The target is a MaoC family dehydratase from Labrys.

Target sequence: MKYFEDLAIGDIDEIGAFTFSAESIKRFARDYDPQRFHVDEAAAEASLYGGLIASGWQVAAIWMKLMVAHQETEVARAKLLGKPVVKLGPSPGFRNMVWAKPVRPGDTLRYSVEITAKKESASRPEWGIVSMLSSALNQHGEQAFKFDGVVFWERRA

Starting minibinder sequence: SDDEFDEDWLFTPKGKRMFKLFQAMMMKKNGGKVSARDEAEFFAALFGDPERREEEIKEFKEFLE

Computed backbone of the complex, before any changes:
Amino acid sequence: MKYFEDLAIGDIDEIGAFTFSAESIKRFARDYDPQRFHVDEAAAEASLYGGLIASGWQVAAIWMKLMVAHQETEVARAKLLGKPVVKLGPSPGFRNMVWAKPVRPGDTLRYSVEITAKKESASRPEWGIVSMLSSALNQHGEQAFKFDGVVFWERRA
Amino acid sequence: SDDEFDEDWLFTPKGKRMFKLFQAMMMKKNGGKVSARDEAEFFAALFGDPERREEEIKEFKEFLE
């Protein structure tokens, strides 16, 4: 984990990948987004989608799951190496969610987070403000999902 | 750890709570409301140190207030 000063615009962290199965798509949708084209393969084939697709909320939930695991790994690594645990603060928000392509059974999404901007906080000088682009590419290199985030990031004392 | 988190985590009580907070955070700018405690809990879980969870919730709540 880097302090704010050490971040470079264009830095990319790959936080993990997930292969969407028909079973996982239907299981998530039954609990969270039970539209016919997410839960019923025959109905999905008859729909405008032409087959089963994952809920957009499942695509977003996998990002959250992978991000939690990624941060736990980074914290554990810092402790193992005797390095300080750099703090991240609350986000003013997540914005501009785009589900650009359907996600179908057999698709693998690879998720990443890119630093897109950084600025000092005048009101909280011990923190920087970091803009990030989260995105997921499928196995063909096509972007299926993205959103913007802003996070407070600890500065070096 | 990371790739060992399967989709079943999302169906545990902890995972469900975390995801509901995430949805609320993604919808916040569009008129959704999230309490300072819930917001702090979400960010402590997402970015925090698991061994300092309650301390970080308090710190983030004060940050937000």

All structures and binding outcomes here are computed predictions, not measurements.

## Variant 1: L10F

Q: Binder L10, in helix 1, rests on target A61 and makes a backbone hydrogen bond to Y32. Should we expect L10F to improve the binder?

A: No, expect a steep decline from the baseline, the best design so far. No reliable pose emerges, so the contacts cannot say why.

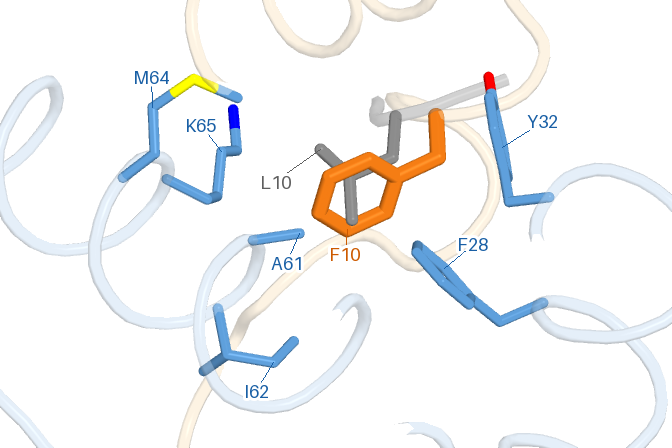
L10F near target F28, Y32, A61 and K65, with the old side chain gray, the new one orange and target residues blue. In every panel, a dashed line is a polar contact in that particular model; a bond that most other predictions lack is treated as absent in the text.

## Variant 2: P50L

Q: Binder P50, in the loop after helix 3, lies against target E72. What does P50L do to predicted affinity?

A: It falls sharply, and the binder's placement becomes uncertain. Proline restricts the backbone, so leucine may loosen a loop that needs a set shape.

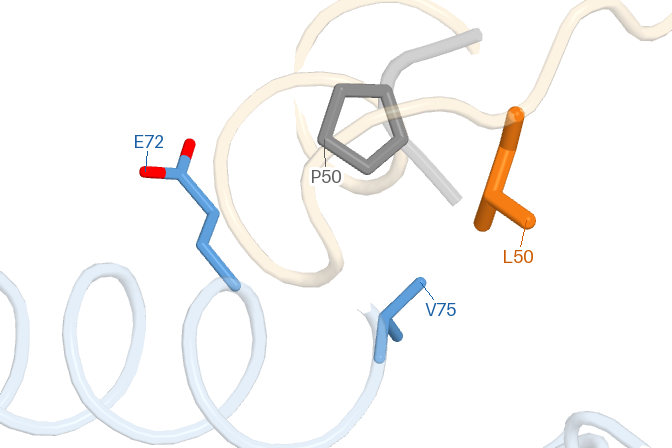
P50L laid onto the baseline pose, beside target E72 and V75.

## Variant 3: D8Y

Q: Binder D8, in helix 1, forms a salt bridge with target R27. Is predicted binding better or worse with D8Y?

A: Far worse, with no dependable pose. Neutral tyrosine cannot pair charges with arginine, which suggests that the salt bridge matters.

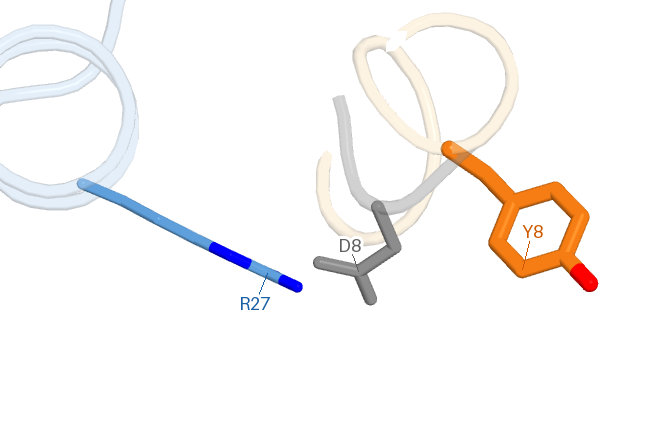
D8Y beside target R27.

## Variant 4: F19H

Q: Binder F19, in helix 2, nestles among target F28, Y32, W57, A61 and M64. Would we expect F19H to help?

A: No, expect a large decline, and no convincing pose. A smaller, more polar ring probably suits this hydrophobic pocket poorly.

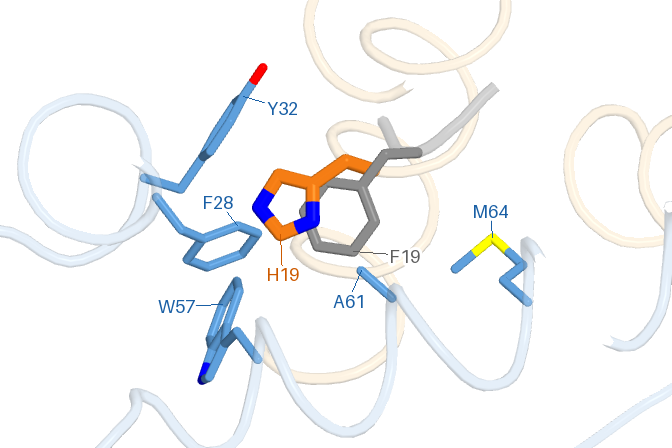
F19H among target F28, Y32, W57, A61 and M64.

## Variant 5: F47Y

Q: Binder F47, in helix 3, contacts target M67, L88 and V151. How does predicted affinity respond to F47Y?

A: It rises, and F47Y joins the baseline. Tyrosine keeps the same partners, while binder M18 gains target V68 and binder F43 gains target F94. The hydroxyl shows no hydrogen bond to the target, so the benefit may come from a subtly better fit.

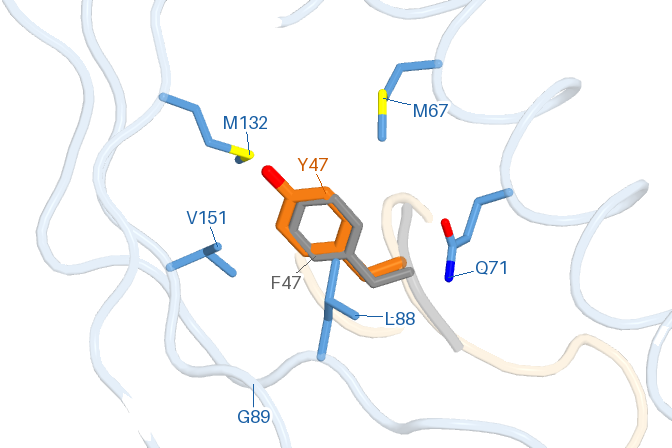
F47Y near target M67, Q71, L88 and V151.

## Variant 6: F63M

Q: Binder F63, in helix 4, meets target P90, R124, W127 and F152, with a backbone hydrogen bond to R124. Does F63M make predicted binding better or worse?

A: Neither; it looks about equal, and F63 stays. Methionine keeps all these contacts, so a flexible hydrophobic chain can apparently stand in for the ring.

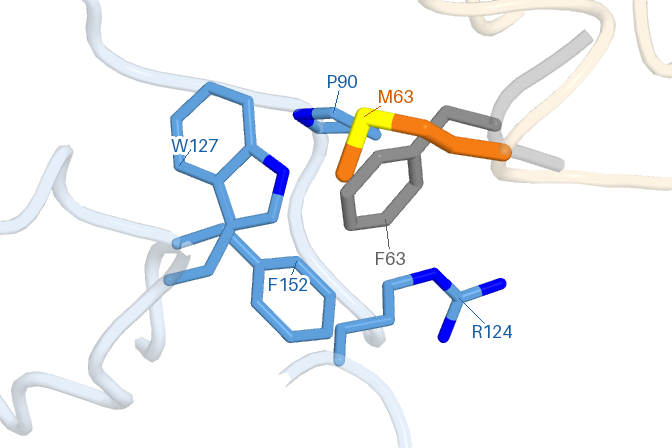
F63M among target P90, R124, W127 and F152.

## Variant 7: F5Y

Q: In the baseline, binder F5, in the opening loop, leans on target F18. Should F5Y bring a predicted improvement?

A: No, expect no meaningful change, so F5 is kept. Y5 has no lasting target contact, and binder K29 comes near target R95, a like charge. The contact at position 5 seems dispensable.

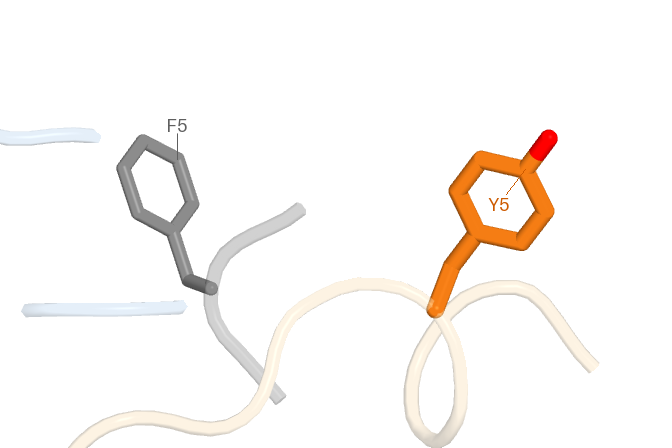
F5Y with the old binder laid onto the new pose, and no target residue close enough to draw.

## Variant 8: P50Y

Q: Binder P50 still sits against target E72. What happens to predicted affinity with P50Y?

A: It drops steeply, leaving no trustworthy pose. Both leucine and tyrosine fare badly, suggesting a need for proline's rigidity or its compact size.

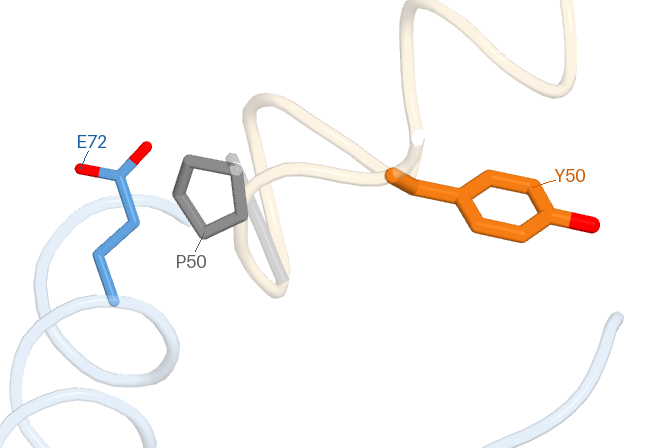
P50Y laid onto the baseline pose, beside target E72.

## Variant 9: L10F+Q23K+K29P

Q: Binder L10 contacts target A61 and Y32, Q23 in helix 2 touches target W57, and K29 in the following loop has no stable partner. Is predicted binding better or worse with L10F+Q23K+K29P?

A: Better, and all three enter the baseline. F10 keeps the backbone bond to Y32 and fits against target F28, A61, I62 and K65. K23 stays on W57, and P29 grazes target F94 and R95. The new contacts of binder M18 and F43 disappear, as does a salt bridge from binder K16 to target D31.

Fuller packing and a stiffer loop may contribute, but no single change can take the credit. L10F alone fared badly in the starting design, so its effect evidently depends on the surrounding sequence.

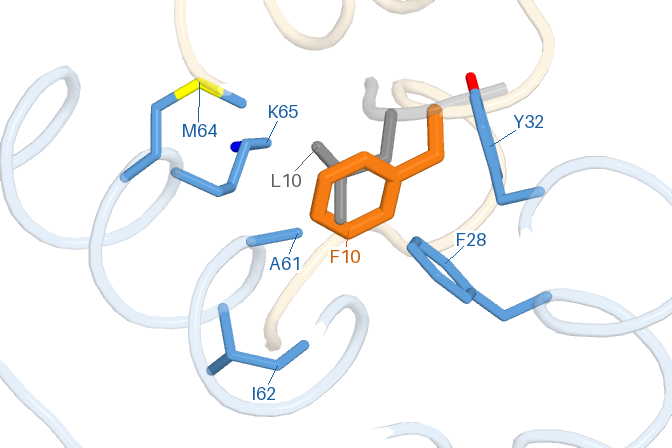
L10F among target F28, Y32, A61, I62 and K65.

## Variant 10: F11W+K28S+F42E

Q: Binder F11 in helix 1 contacts target R27, F28 and D31, K28 in helix 2 brushes target P92, and F42 in helix 3 rests on target F94. Should we expect a gain from F11W+K28S+F42E?

A: No, expect a severe decline, with the pose unresolved. Tryptophan may crowd its site, or glutamate may sit poorly against hydrophobic F94, but the three effects cannot be separated.

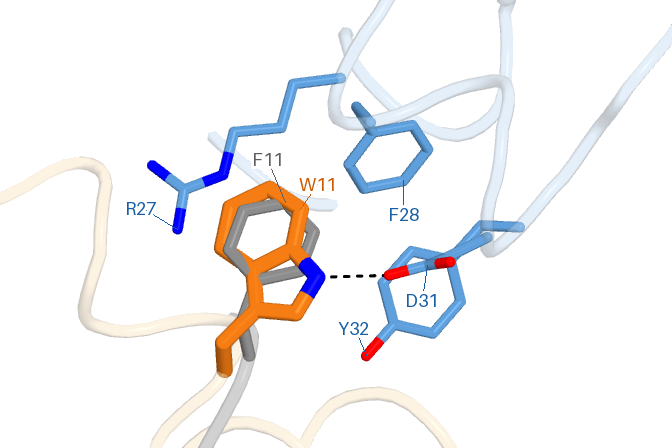
F11W near target R27, F28, D31 and Y32.

## Variant 11: F22V

Q: Binder F22, in helix 2, touches target A60, W63, M64 and F94. How does F22V affect predicted affinity?

A: It falls a long way. Valine reaches only M64, and binder W9, M26 and Y47 lose target M64, F147 and M67, respectively. The large ring probably fills a hollow and steadies the packing around it.

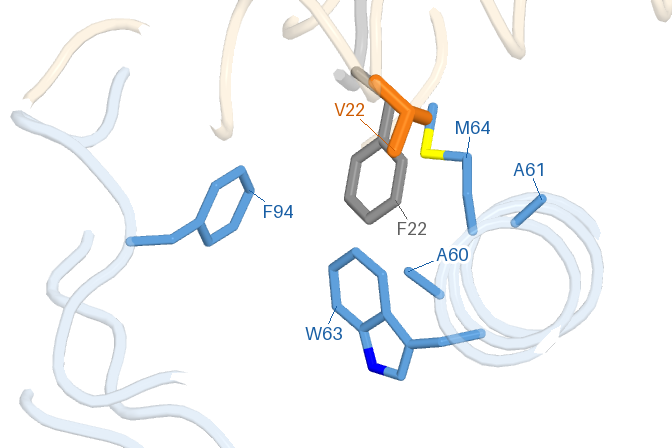
F22V among target A60, W63, M64 and F94.

## Variant 12: P29L

Q: Binder P29 only skims target F94 and R95. Does P29L leave predicted binding better or worse?

A: Much worse, and no pose is well supported. Such light contacts hardly explain this; in the current baseline, proline may help shape the loop after helix 2.

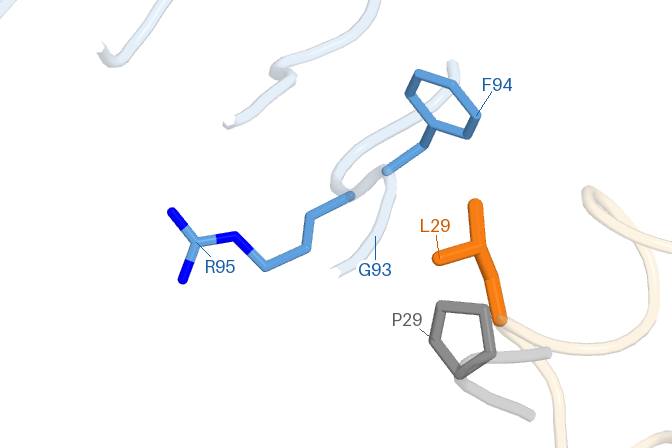
P29L near target G93, F94 and R95.

## Variant 13: K16R

Q: Binder K16, in helix 2, makes only glancing contact with target Y32. Would K16R be expected to improve the binder?

A: No, expect little difference, and K16 remains. Arginine forms a salt bridge with target D31, but competition from water may leave that pair worth little.

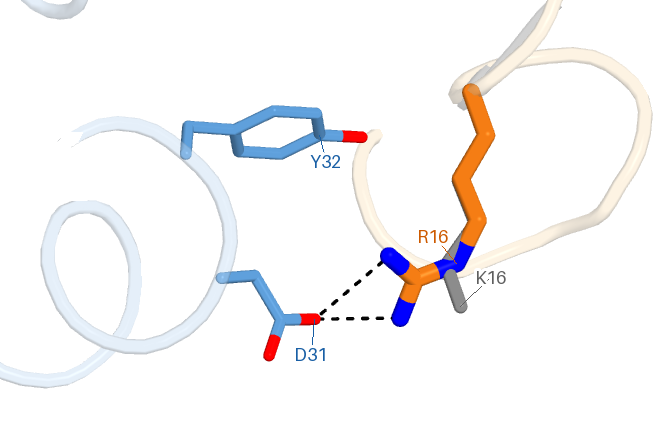
K16R beside target D31 and Y32.

## Variant 14: E7Q+P29E+F63I

Q: Binder E7, in helix 1, touches target F18 and hydrogen-bonds to S24. Binder P29 brushes target F94 and R95, while F63 meets target P90, R124, W127 and F152. Where does E7Q+P29E+F63I take predicted affinity?

A: It falls. Q7 touches S24 but loses the hydrogen bond and F18, E29 just grazes target N96, and I63 keeps the old contacts. The lost bond or the lost proline could be responsible, though none of the changes is tested alone.

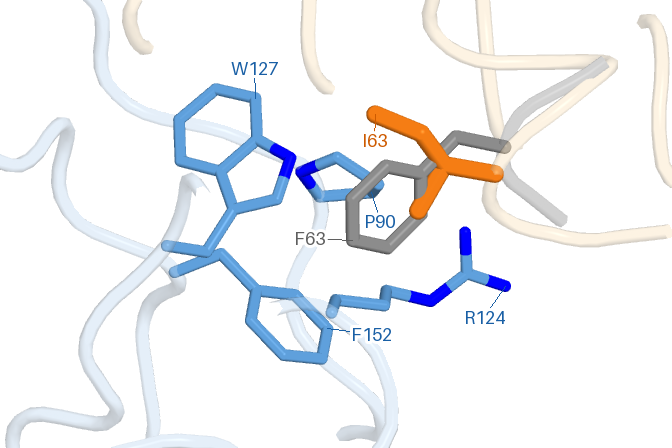
F63I among target P90, R124, W127 and F152.

## Variant 15: M26V

Q: Binder M26, in helix 2, lies against target W57, F94, M97 and F147. Is M26V better or worse for predicted binding?

A: Neither; the two look alike, and M26 stays. Valine loses only F147, so a shorter hydrophobic side chain seems sufficient here.

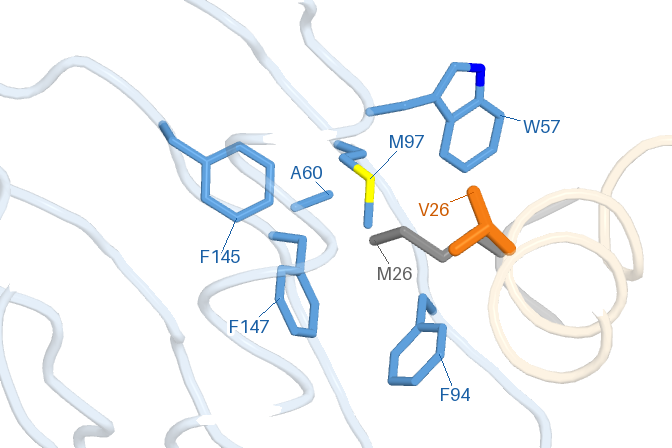
M26V near target W57, F94, M97 and F147.

## Variant 16: F19Y

Q: Binder F19 still occupies the pocket of target F28, Y32, W57, A61 and M64. Should we expect improvement from F19Y?

A: No, expect no real change, so F19 is retained. Tyrosine keeps every partner but M64. Binder F11 loses target F28, while binder K14 gains a salt bridge to target E72. Given the histidine result, the pocket seems to favor a six-membered aromatic ring, with or without a hydroxyl.

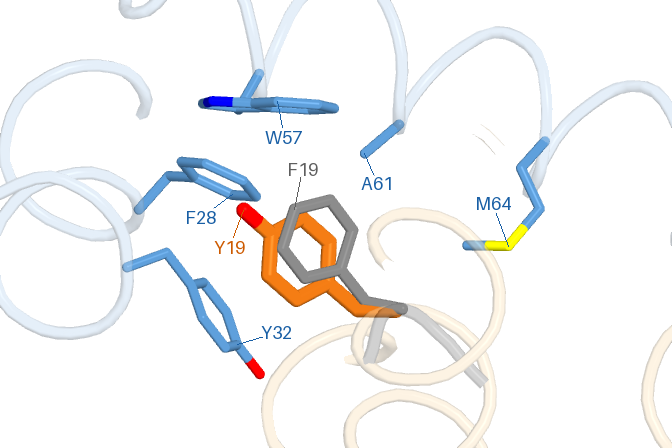
F19Y among target F28, Y32, W57, A61 and M64.

## Variant 17: F11Y

Q: Binder F11 rests on target R27, F28 and D31. What is the predicted effect of F11Y on affinity?

A: It rises, and F11Y is carried forward. Y11 keeps those partners, adds target Y32 and hydrogen-bonds to the backbone of F28. Binder Y47 also gains target Q71. This partly polar site probably rewards a ring that can both pack and donate a hydrogen bond.

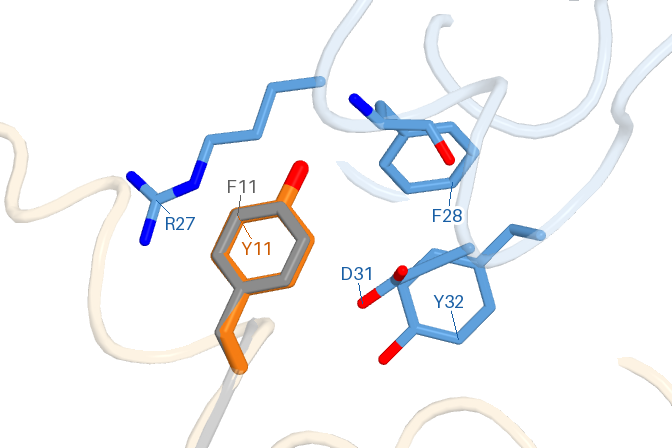
F11Y beside target R27, F28, D31 and Y32.

## Variant 18: D6E+F43Y+F60E

Q: Binder D6, in the opening loop, grazes target K65. Binder F43 in helix 3 covers target P90 and S91, and F60 in helix 4 covers target G89 and P90. Is predicted binding better or worse with D6E+F43Y+F60E?

A: Far worse. Y43 keeps its partners and hydrogen-bonds to the backbone of S91, but E6 and E60 make no lasting target contact. The pose shifts, with binder E7 losing target F18 and S24, and binder Y11 no longer packing against target F28. Trading the hydrophobic cover on P90 for a charge is a plausible cause, but is not isolated.

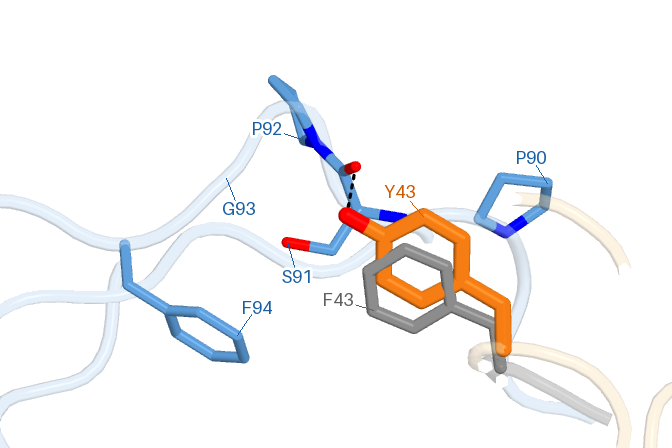
F43Y near target P90, S91, P92 and F94.

## The overall best design

Variant 17 is the best, carrying L10F+F11Y+Q23K+K29P+F47Y. Its predicted binding is far better than that of the starting design, and its interface is modelled with confidence.

Final sequence: SDDEFDEDWFYTPKGKRMFKLFKAMMMKPNGGKVSARDEAEFFAALYGDPERREEEIKEFKEFLE

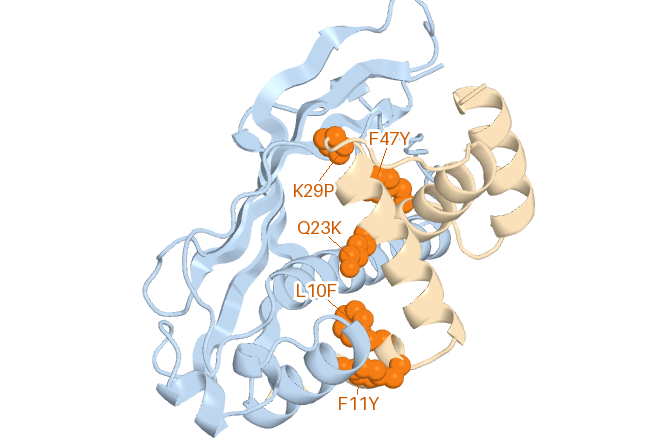
The final complex, with the target pale blue, the binder pale orange and the changed side chains as orange spheres.

## What this target wants from a binder

The predictions favor a broad hydrophobic face anchored by aromatic rings. Binder position 19 suits phenylalanine or tyrosine against target F28, Y32 and W57, while 22 needs bulk such as phenylalanine against target W63, M64 and F94. Tyrosine is preferred over phenylalanine at 11, where it bonds to the target backbone, and at 47, beside target M67, L88 and V151.

Binder positions 26 and 63 are more forgiving, accepting valine and methionine, respectively. F10 is favored only in combination, in designs that also carry K23, P29 and Y47. The predictions also favor keeping binder D8 opposite target R27, and the loop prolines at 29 and 50.

They argue against histidine at 19, valine at 22 and, less certainly, glutamate in place of binder F42 or F60. An extra salt bridge or hydrogen bond does not by itself ensure better predicted binding.